Interviewer: What surface of the target does this nanobody cover?

Designer: A patch of loops and helices on a metal-sulfur cluster assembly factor from Rhodocyclales, of which our sequence may be one domain. It includes an exposed glutamate, several aromatic side chains and accessible backbone. All structures and binding effects here are computed, so they may be mistaken.

Interviewer: The target sequence is MPLILDLQPPFEADSVYTILRRVIDPEVGVNILDLGLVYAVRSEAKTLHIELTMTSPACPMGDLILDDLRREMDRALPDDCAAEIRLVWSPPWDPSMMSPDSKAHFGWGQAN

The starting nanobody is EVQLVESGGGLVQAGGSLRLSCVASGITIRRAIMAWYRQPPGNERDWVATILLEYTNYADSVKGRFTVSRDNAKNTLYLQMNSLEPEDTATYYCWDHLNNIWGQGTLVTVSS

This is the structural model for those sequences.
């Protein structure tokens, strides 16, 4: 499932991608962007609205990932900008949501 | 120290079955990305199967015959191999993505 990205100034896609790549799921060892955990990033005024999921509802690392994403956003965003992170469960995550390079690396490549 | 130890290899007649085990120590495999690879004599190491959480995927050559699973209580990854063919003859390795660690391998020989 492709990430829904709907940004207006001052937010730029490359800057958002850079921040997201810094946040790692520590059990899986893959950043949340490549793992496909980020379903949407939308801007409204000076606020980013991030829809985030986890690999399962029973993920024990959920709070750690959320805390890490919060810290990375707070560090990277200007003082007059904010991020709001919402945990979502629909559609349920599955490995097909990973980036193409990650899918190929783990054996979920094309035709699999 | 992280270690993976494969076992269960041996000589089996074509059409037979074997179950390989990979016992992990120094890591918890419960949610890990782990895989089985095999190296046929004189050839390169080929991907066989991957497990990520509850999700599994297989190389086309083994689909329907091989099943990867894990037992979290025993911290052990399994490869159930059914309907074995001489072309399945190889040294089988388990792999842990997070630490990029391989086991020593276990030899499977399938005779006609």
């Amino acid at each position: 499932m492709p990430l829904i990205l709907d940004l207006q100034p001052p937010f730029e896609a490359d800057s958002v991608y850079t921040i997201l790549r810094r946040v790692i799921d520590p059990e899986v060892g893959v950043n949340i962007l490549d793992l496909g955990l980020v379903y949407a990033v939308r801007s409204e005024a000076k606020t980013l609205h991030i829809e985030l999921t986890m690999t399962s509802p029973a993920c024990p690392m959920g709070d750690l990932i959320l805390d890490d994403l919060r810290r990375e956003m707070d560090r990277a965003l200007p003082d007059d900008c904010a991020a709001e992170i919402r945990l979502v469960w629909s559609p349920p995550w599955d490995p097909s949501m990973m980036s193409p390079d990650s899918k190929a690396h783990f054996g979920w490549g094309q035709a699999n | 120290e992280v270690q993976l130890v494969e076992s269960g290899g041996g000589l089996v007649q074509a059409g037979g079955s074997l179950r390989l085990s990979c016992v992990a120590s120094g890591i918890t495999i419960r949610r890990a990305i782990m895989a089985w690879y095999r190296q046929p004599p004189g050839n390169e190491r080929d991907w066989v199967a991957t497990i990520l959480l509850e999700y599994t995927n297989y190389a086309d050559s083994v689909k329907g015959r091989f099943t990867v699973s894990r037992d979290n209580a025993k911290n052990t990854l399994y490869l159930q191999m059914n309907s074995l063919e001489p072309e399945d003859t190889a040294t089988y390795y388990c792999w842990d993505h997070l630490n990029n660690i391989w086991g020593q391998g276990t030899l499977v020989t399938v005779s006609s």

Numbering is sequential along each chain, with no antibody scheme, and mutations are always in the binder. We begin with Y to L at position 55 and H to M at position 97. Y55, in CDR2, hydrogen-bonds to the backbone of target W93 and lies against W93, D94, P95 and W108. H97, in CDR3, rests on target F106. What happens?

Designer: The mutant is a poorer predicted binder than the start, with no reliable placement on the target. Losing either ring could be responsible.

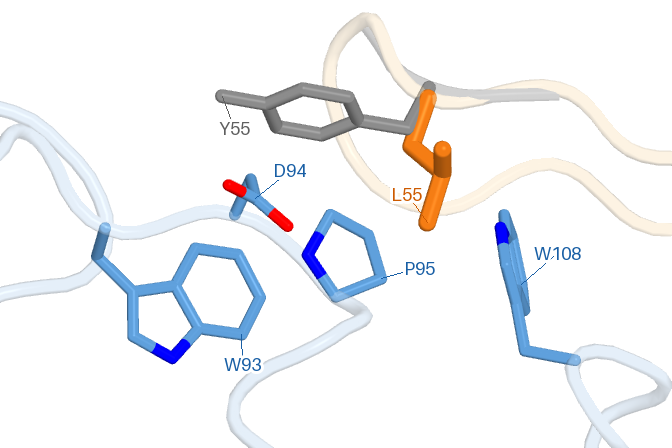
Y to L at position 55, overlaid on the earlier pose near target W93, D94, P95 and W108, with the old side chain gray, the new one orange and the target blue. Each close-up shows one of several predicted models, with close polar atoms joined by dashes; a bond that most other predictions lack is treated as absent in the text.

Interviewer: What about Y to N at position 55, with Y to N at position 58, where the tyrosine only grazes target N112?

Designer: Predicted affinity falls sharply, and the pose is uncertain. Small, polar asparagine probably cannot cover the target's tryptophans and proline as Y55 does, though position 58 may contribute.

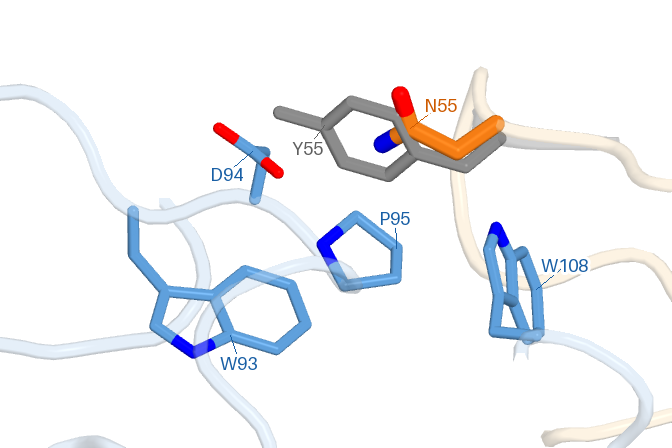
Y to N at position 55, beside target W93, D94, P95 and W108.

Interviewer: And the same two rings as before, with Y to F at position 55 and H to L at position 97?

Designer: The predicted effect is negative, again without a dependable pose. The mutant gives up both the tyrosine hydroxyl and the ring on target F106, and this pairing cannot separate them. The start remains the running best.

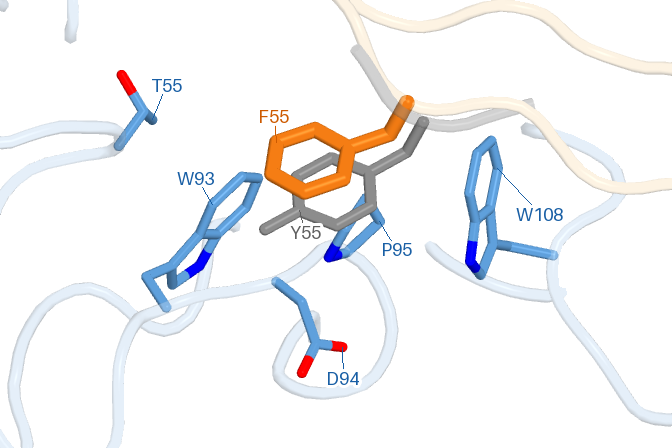
Y to F at position 55, with target T55, W93, D94, P95 and W108.

Interviewer: Next come I to P at position 33, E to R at position 54 and T to Q at position 56. I33, in CDR1, sits against target V28 and F106, E54 has no consistent contact, and T56 brushes target W108.

Designer: Predicted affinity rises, making this the running best. P33 keeps the isoleucine's partners, Q56 still brushes W108, and R54 hydrogen-bonds to the backbone of target T55. Binder L53 gains target V28, binder L52 trades target W93 for P95, and binder R31 loses its hydrogen bond to target T55. Arginine's reach may help, as may proline's rigidity, but the three share the credit.

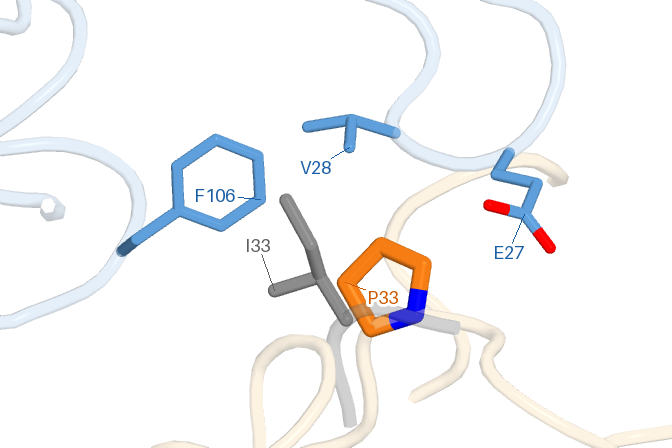
I to P at position 33, near target E27, V28 and F106.

Interviewer: On that background, take I to H at position 29, which has no stable contact, and Y to F at position 55, still hydrogen-bonded to target W93.

Designer: This is a better predicted binder, and both mutations carry forward. H29 just reaches target P26. F55 loses the hydrogen bond but lies against target W93, D94, P95 and W108. The hydroxyl therefore seems dispensable here. The earlier phenylalanine mutant may have suffered from its leucine at position 97, although the background also differs.

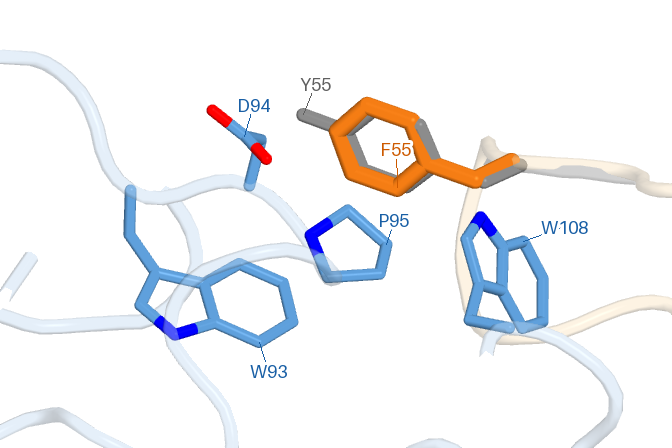
Y to F at position 55, against target W93, D94, P95 and W108.

Interviewer: Now R to D at position 31, T to V at position 50 and L to Y at position 52. R31 forms a salt bridge with target E27. T50 hydrogen-bonds to the backbone of target F106 and touches F106 and W108. L52 nestles against target P95, M98 and W108.

Designer: The predicted effect is strongly negative, and no pose is trustworthy. Each mutation is suspect: aspartate would repel E27, valine lacks threonine's hydroxyl, and tyrosine may crowd leucine's space.

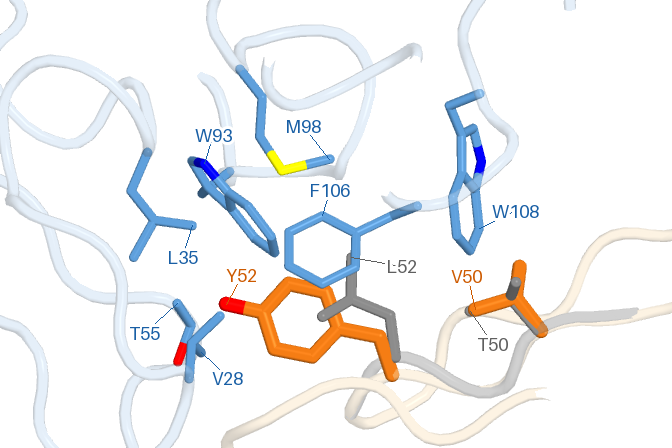
L to Y at position 52 and T to V at position 50, overlaid on the earlier pose near target M98, F106 and W108.

Interviewer: What about R to N at position 31 and L to P at position 52, plus Q to R at position 56, which skims target W108?

Designer: That is a much poorer predicted binder, with no clear placement. Neutral asparagine cannot form the salt bridge, and proline may distort CDR2 while filling less space. The arginine's part is unknown.

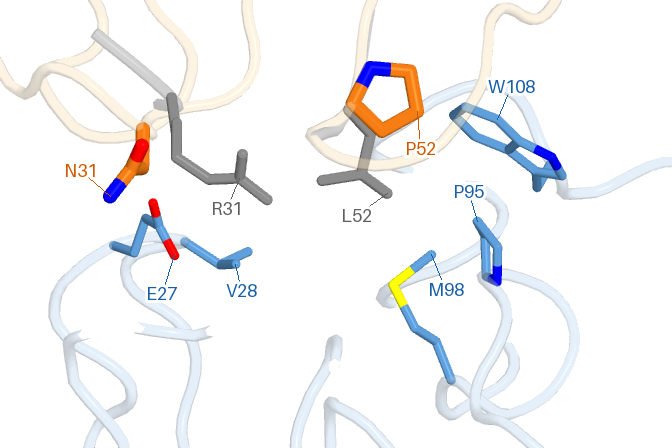
L to P at position 52 and R to N at position 31, overlaid on the earlier pose near target E27, P95, M98 and W108.

Interviewer: Suppose we make R to Y at position 31 and R to N at position 54, the arginines that hold target E27 and the target T55 backbone.

Designer: Predicted affinity falls. Y31 lies against E27 and makes a backbone-to-backbone hydrogen bond with it, but the salt bridge is gone, and N54 finds no lasting partner. Binder H29 gains contacts with target P26, V28 and G29, while binder P33 loses V28. Those gains apparently don't repay the losses.

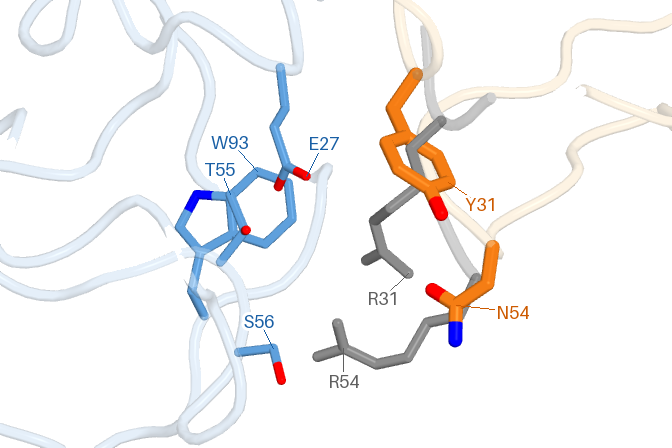
R to Y at position 31 and R to N at position 54, near target E27, T55, S56 and W93.

Interviewer: Then T to G at position 50 and F to L at position 55? Both original residues touch target W108, and T50 bonds to the F106 backbone.

Designer: The predicted effect is heavily negative, and the pose is unresolved. Glycine removes the threonine side chain and leucine lacks a flat face, so both probably leave W108 less covered.

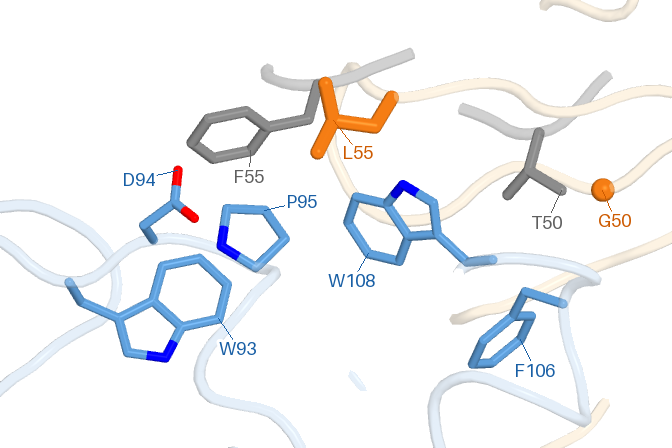
F to L at position 55 and T to G at position 50, near target W93, P95, F106 and W108.

Interviewer: And at those same sites, T to L at position 50 and F to M at position 55?

Designer: Predicted affinity again falls steeply, with no convincing pose. Hydrophobicity alone seems insufficient: leucine has no hydroxyl, and flexible methionine may substitute poorly for a ring. The running best stands.

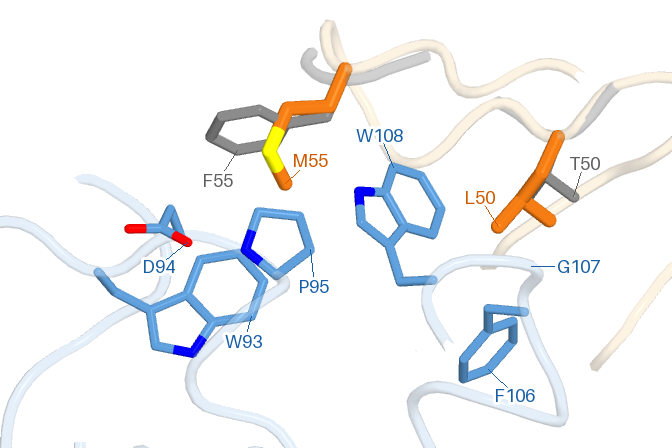
F to M at position 55 and T to L at position 50, overlaid on the earlier pose near target W93, P95, F106 and W108.

Interviewer: Consider A to N at position 32, L to Y at position 53 and H to W at position 97. A32 grazes target E27, and L53 touches target E27, V28, T55 and W93. In the running best, H97 rests on target F106 and hydrogen-bonds to target H105 and the V28 backbone.

Designer: This mutant is a far poorer predicted binder and cannot be placed with confidence. All three side chains grow, so crowding is plausible, though I can't say where.

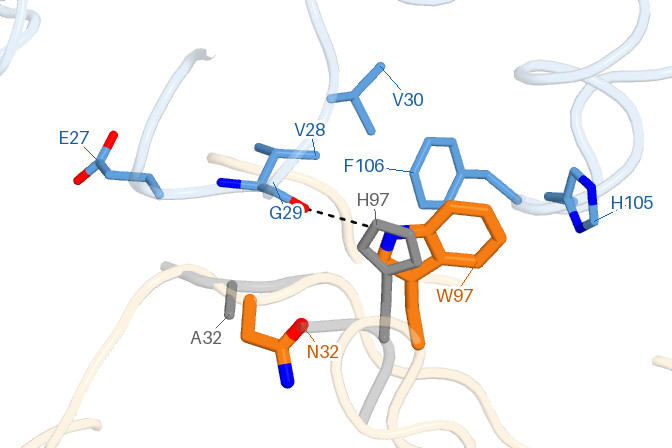
H to W at position 97 and A to N at position 32, near target E27, V28, H105 and F106.

Interviewer: Next are L to A at position 53, R to I at position 54 and L to Y at position 98. We know the contacts of L53 and R54, and binder L98 lightly touches target P26 and G29.

Designer: There is a large fall in predicted affinity, and no settled pose. Alanine likely leaves a gap, and isoleucine's side chain cannot hydrogen-bond to target T55. Those losses obscure whatever the tyrosine does.

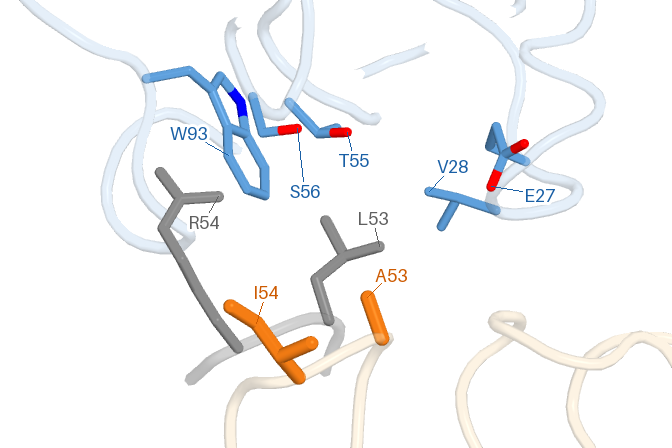
L to A at position 53 and R to I at position 54, near target E27, V28, T55 and W93.

Interviewer: How does R to Y at position 31 fare with N to L at position 57? Besides R31's salt bridge, that involves N57's hydrogen bond to the target G107 backbone and its contact with W108.

Designer: The predicted effect is negative. Y31 hardly reaches target E27, and L57 keeps W108 but loses the hydrogen bond. Binder W47, in the framework, gains W108 and a bond to the F106 backbone, while binder T50 stops packing against F106 and F55 leaves W108. The two lost polar links are the likely cost.

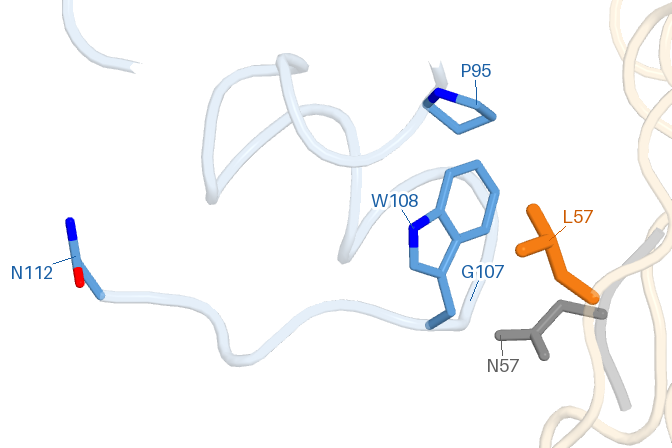
N to L at position 57, beside target P95, G107, W108 and N112.

Interviewer: What of A to L at position 32, beside target E27, with N to R at position 57, on target G107 and W108?

Designer: Predicted affinity falls a long way, leaving the pose in doubt. Arginine can donate hydrogen bonds but may be too long for asparagine's spot, and leucine may not fit where alanine does.

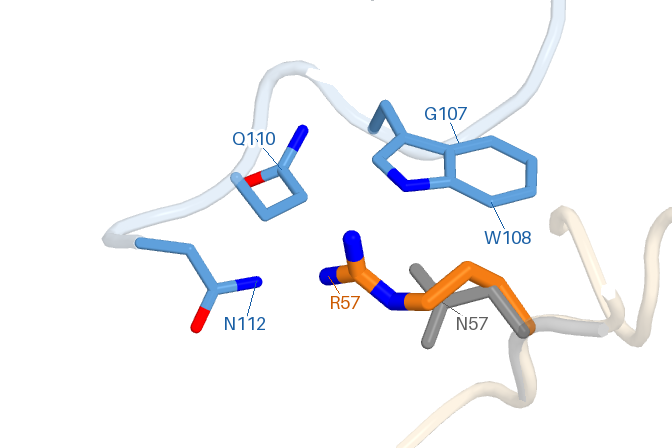
N to R at position 57, near target G107, W108, Q110 and N112.

Interviewer: Now H to F at position 97 and L to F at position 98. H97 has its hydrogen bonds and its contact with target F106, while L98 skims target P26 and G29.

Designer: The predicted effect is positive, and this becomes the running best. F97 gives up the hydrogen bonds and lies against target H105 and F106, while F98 settles onto target V28 and G29. Binder W95 loses its contact with H105. Broader nonpolar contact may outweigh the lost bonds, though neither phenylalanine is tested alone.

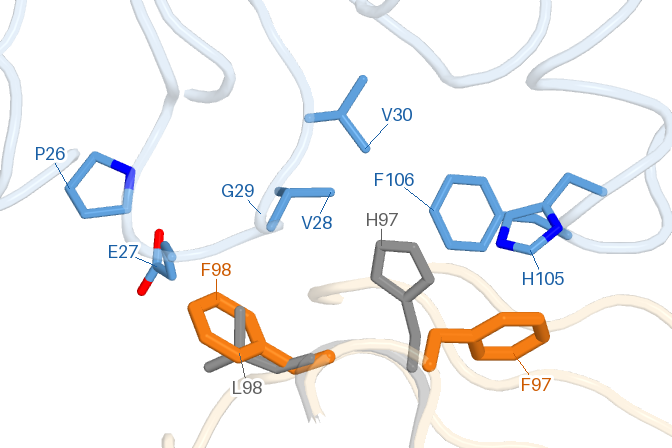
H to F at position 97 and L to F at position 98, near target V28, G29, H105 and F106.

Interviewer: From there, take L to K at position 52, against target P95, M98 and W108, and F to V at position 97, against target H105 and F106.

Designer: A much poorer predicted binder results, without a credible pose. Lysine would put a charge among nonpolar groups, and valine probably covers too little of F106.

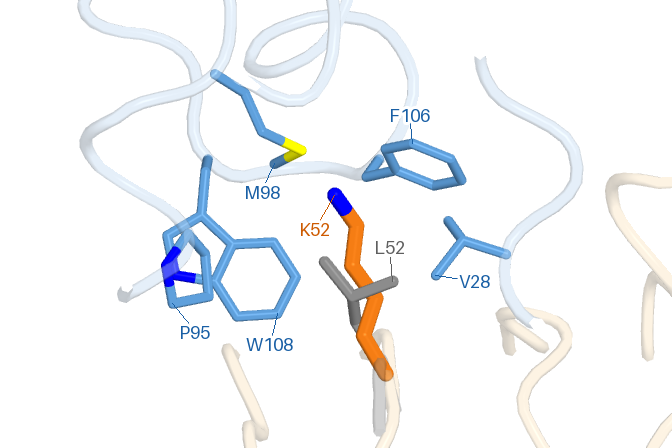
L to K at position 52, overlaid on the earlier pose near target P95, M98, F106 and W108.

Interviewer: And at the same sites, L to F at position 52 with F to A at position 97?

Designer: The predicted effect is severely negative, and the placement is unreliable. Phenylalanine keeps position 52 nonpolar but may be too bulky, while removing the ring at position 97 could explain the result by itself.

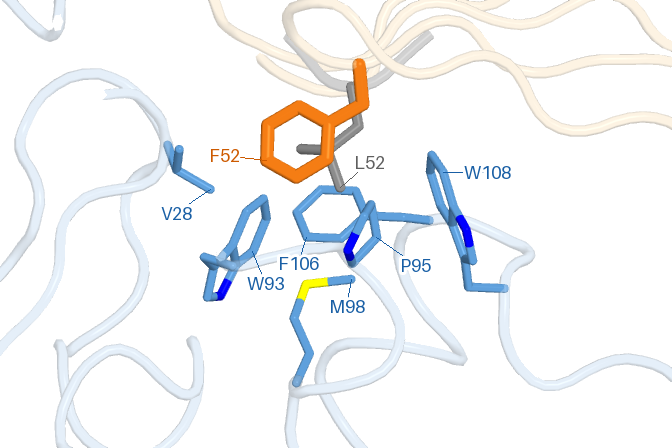
L to F at position 52, among target W93, P95, M98, F106 and W108.

Interviewer: What about R to H at position 31, F to L at position 55 and N to L at position 57? The originals hold target E27, the patch around W93 and the G107 backbone, respectively.

Designer: Predicted affinity falls greatly, and no firm pose emerges. Histidine is short and mostly uncharged, and the leucines remove a ring and an amide, so three anchors probably weaken together.

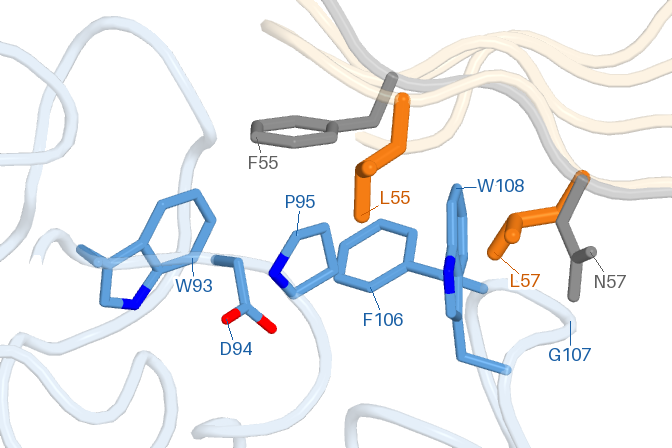
F to L at position 55 and N to L at position 57, overlaid on the earlier pose near target W93, P95, G107 and W108.

Interviewer: Which design is best overall?

Designer: The one carrying H29, P33, R54, F55, Q56, F97 and F98. It is a far better predicted binder than the start, with a confidently modelled interface.

Its sequence is EVQLVESGGGLVQAGGSLRLSCVASGITHRRAPMAWYRQPPGNERDWVATILLRFQNYADSVKGRFTVSRDNAKNTLYLQMNSLEPEDTATYYCWDFFNNIWGQGTLVTVSS

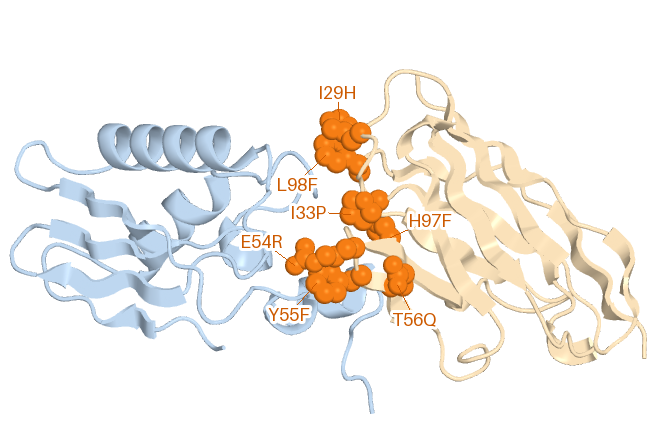
The final complex, with the target pale blue, the binder pale orange and side chains that differ from the start as orange spheres.

Interviewer: So what does this target want from a binder?

Designer: The predictions favor nonpolar packing held by a few polar links. For packing, they favor an aromatic ring at binder position 55 over target W93, P95 and W108, leucines at binder positions 52 and 53, and proline at position 33 against target V28 and F106. Phenylalanines at binder positions 97 and 98 suit target H105, F106, V28 and G29. For polar links, they favor binder R31 paired with target E27, and binder T50, R54 and N57 bonded to the backbone of target F106, T55 and G107, respectively.

They disfavor losing the charge at position 31, the hydroxyl at 50 or the rings at 55 and 97, and adding bulk at 32 or bulk or charge at 52. Every mutant combines mutations, so each preference remains an inference.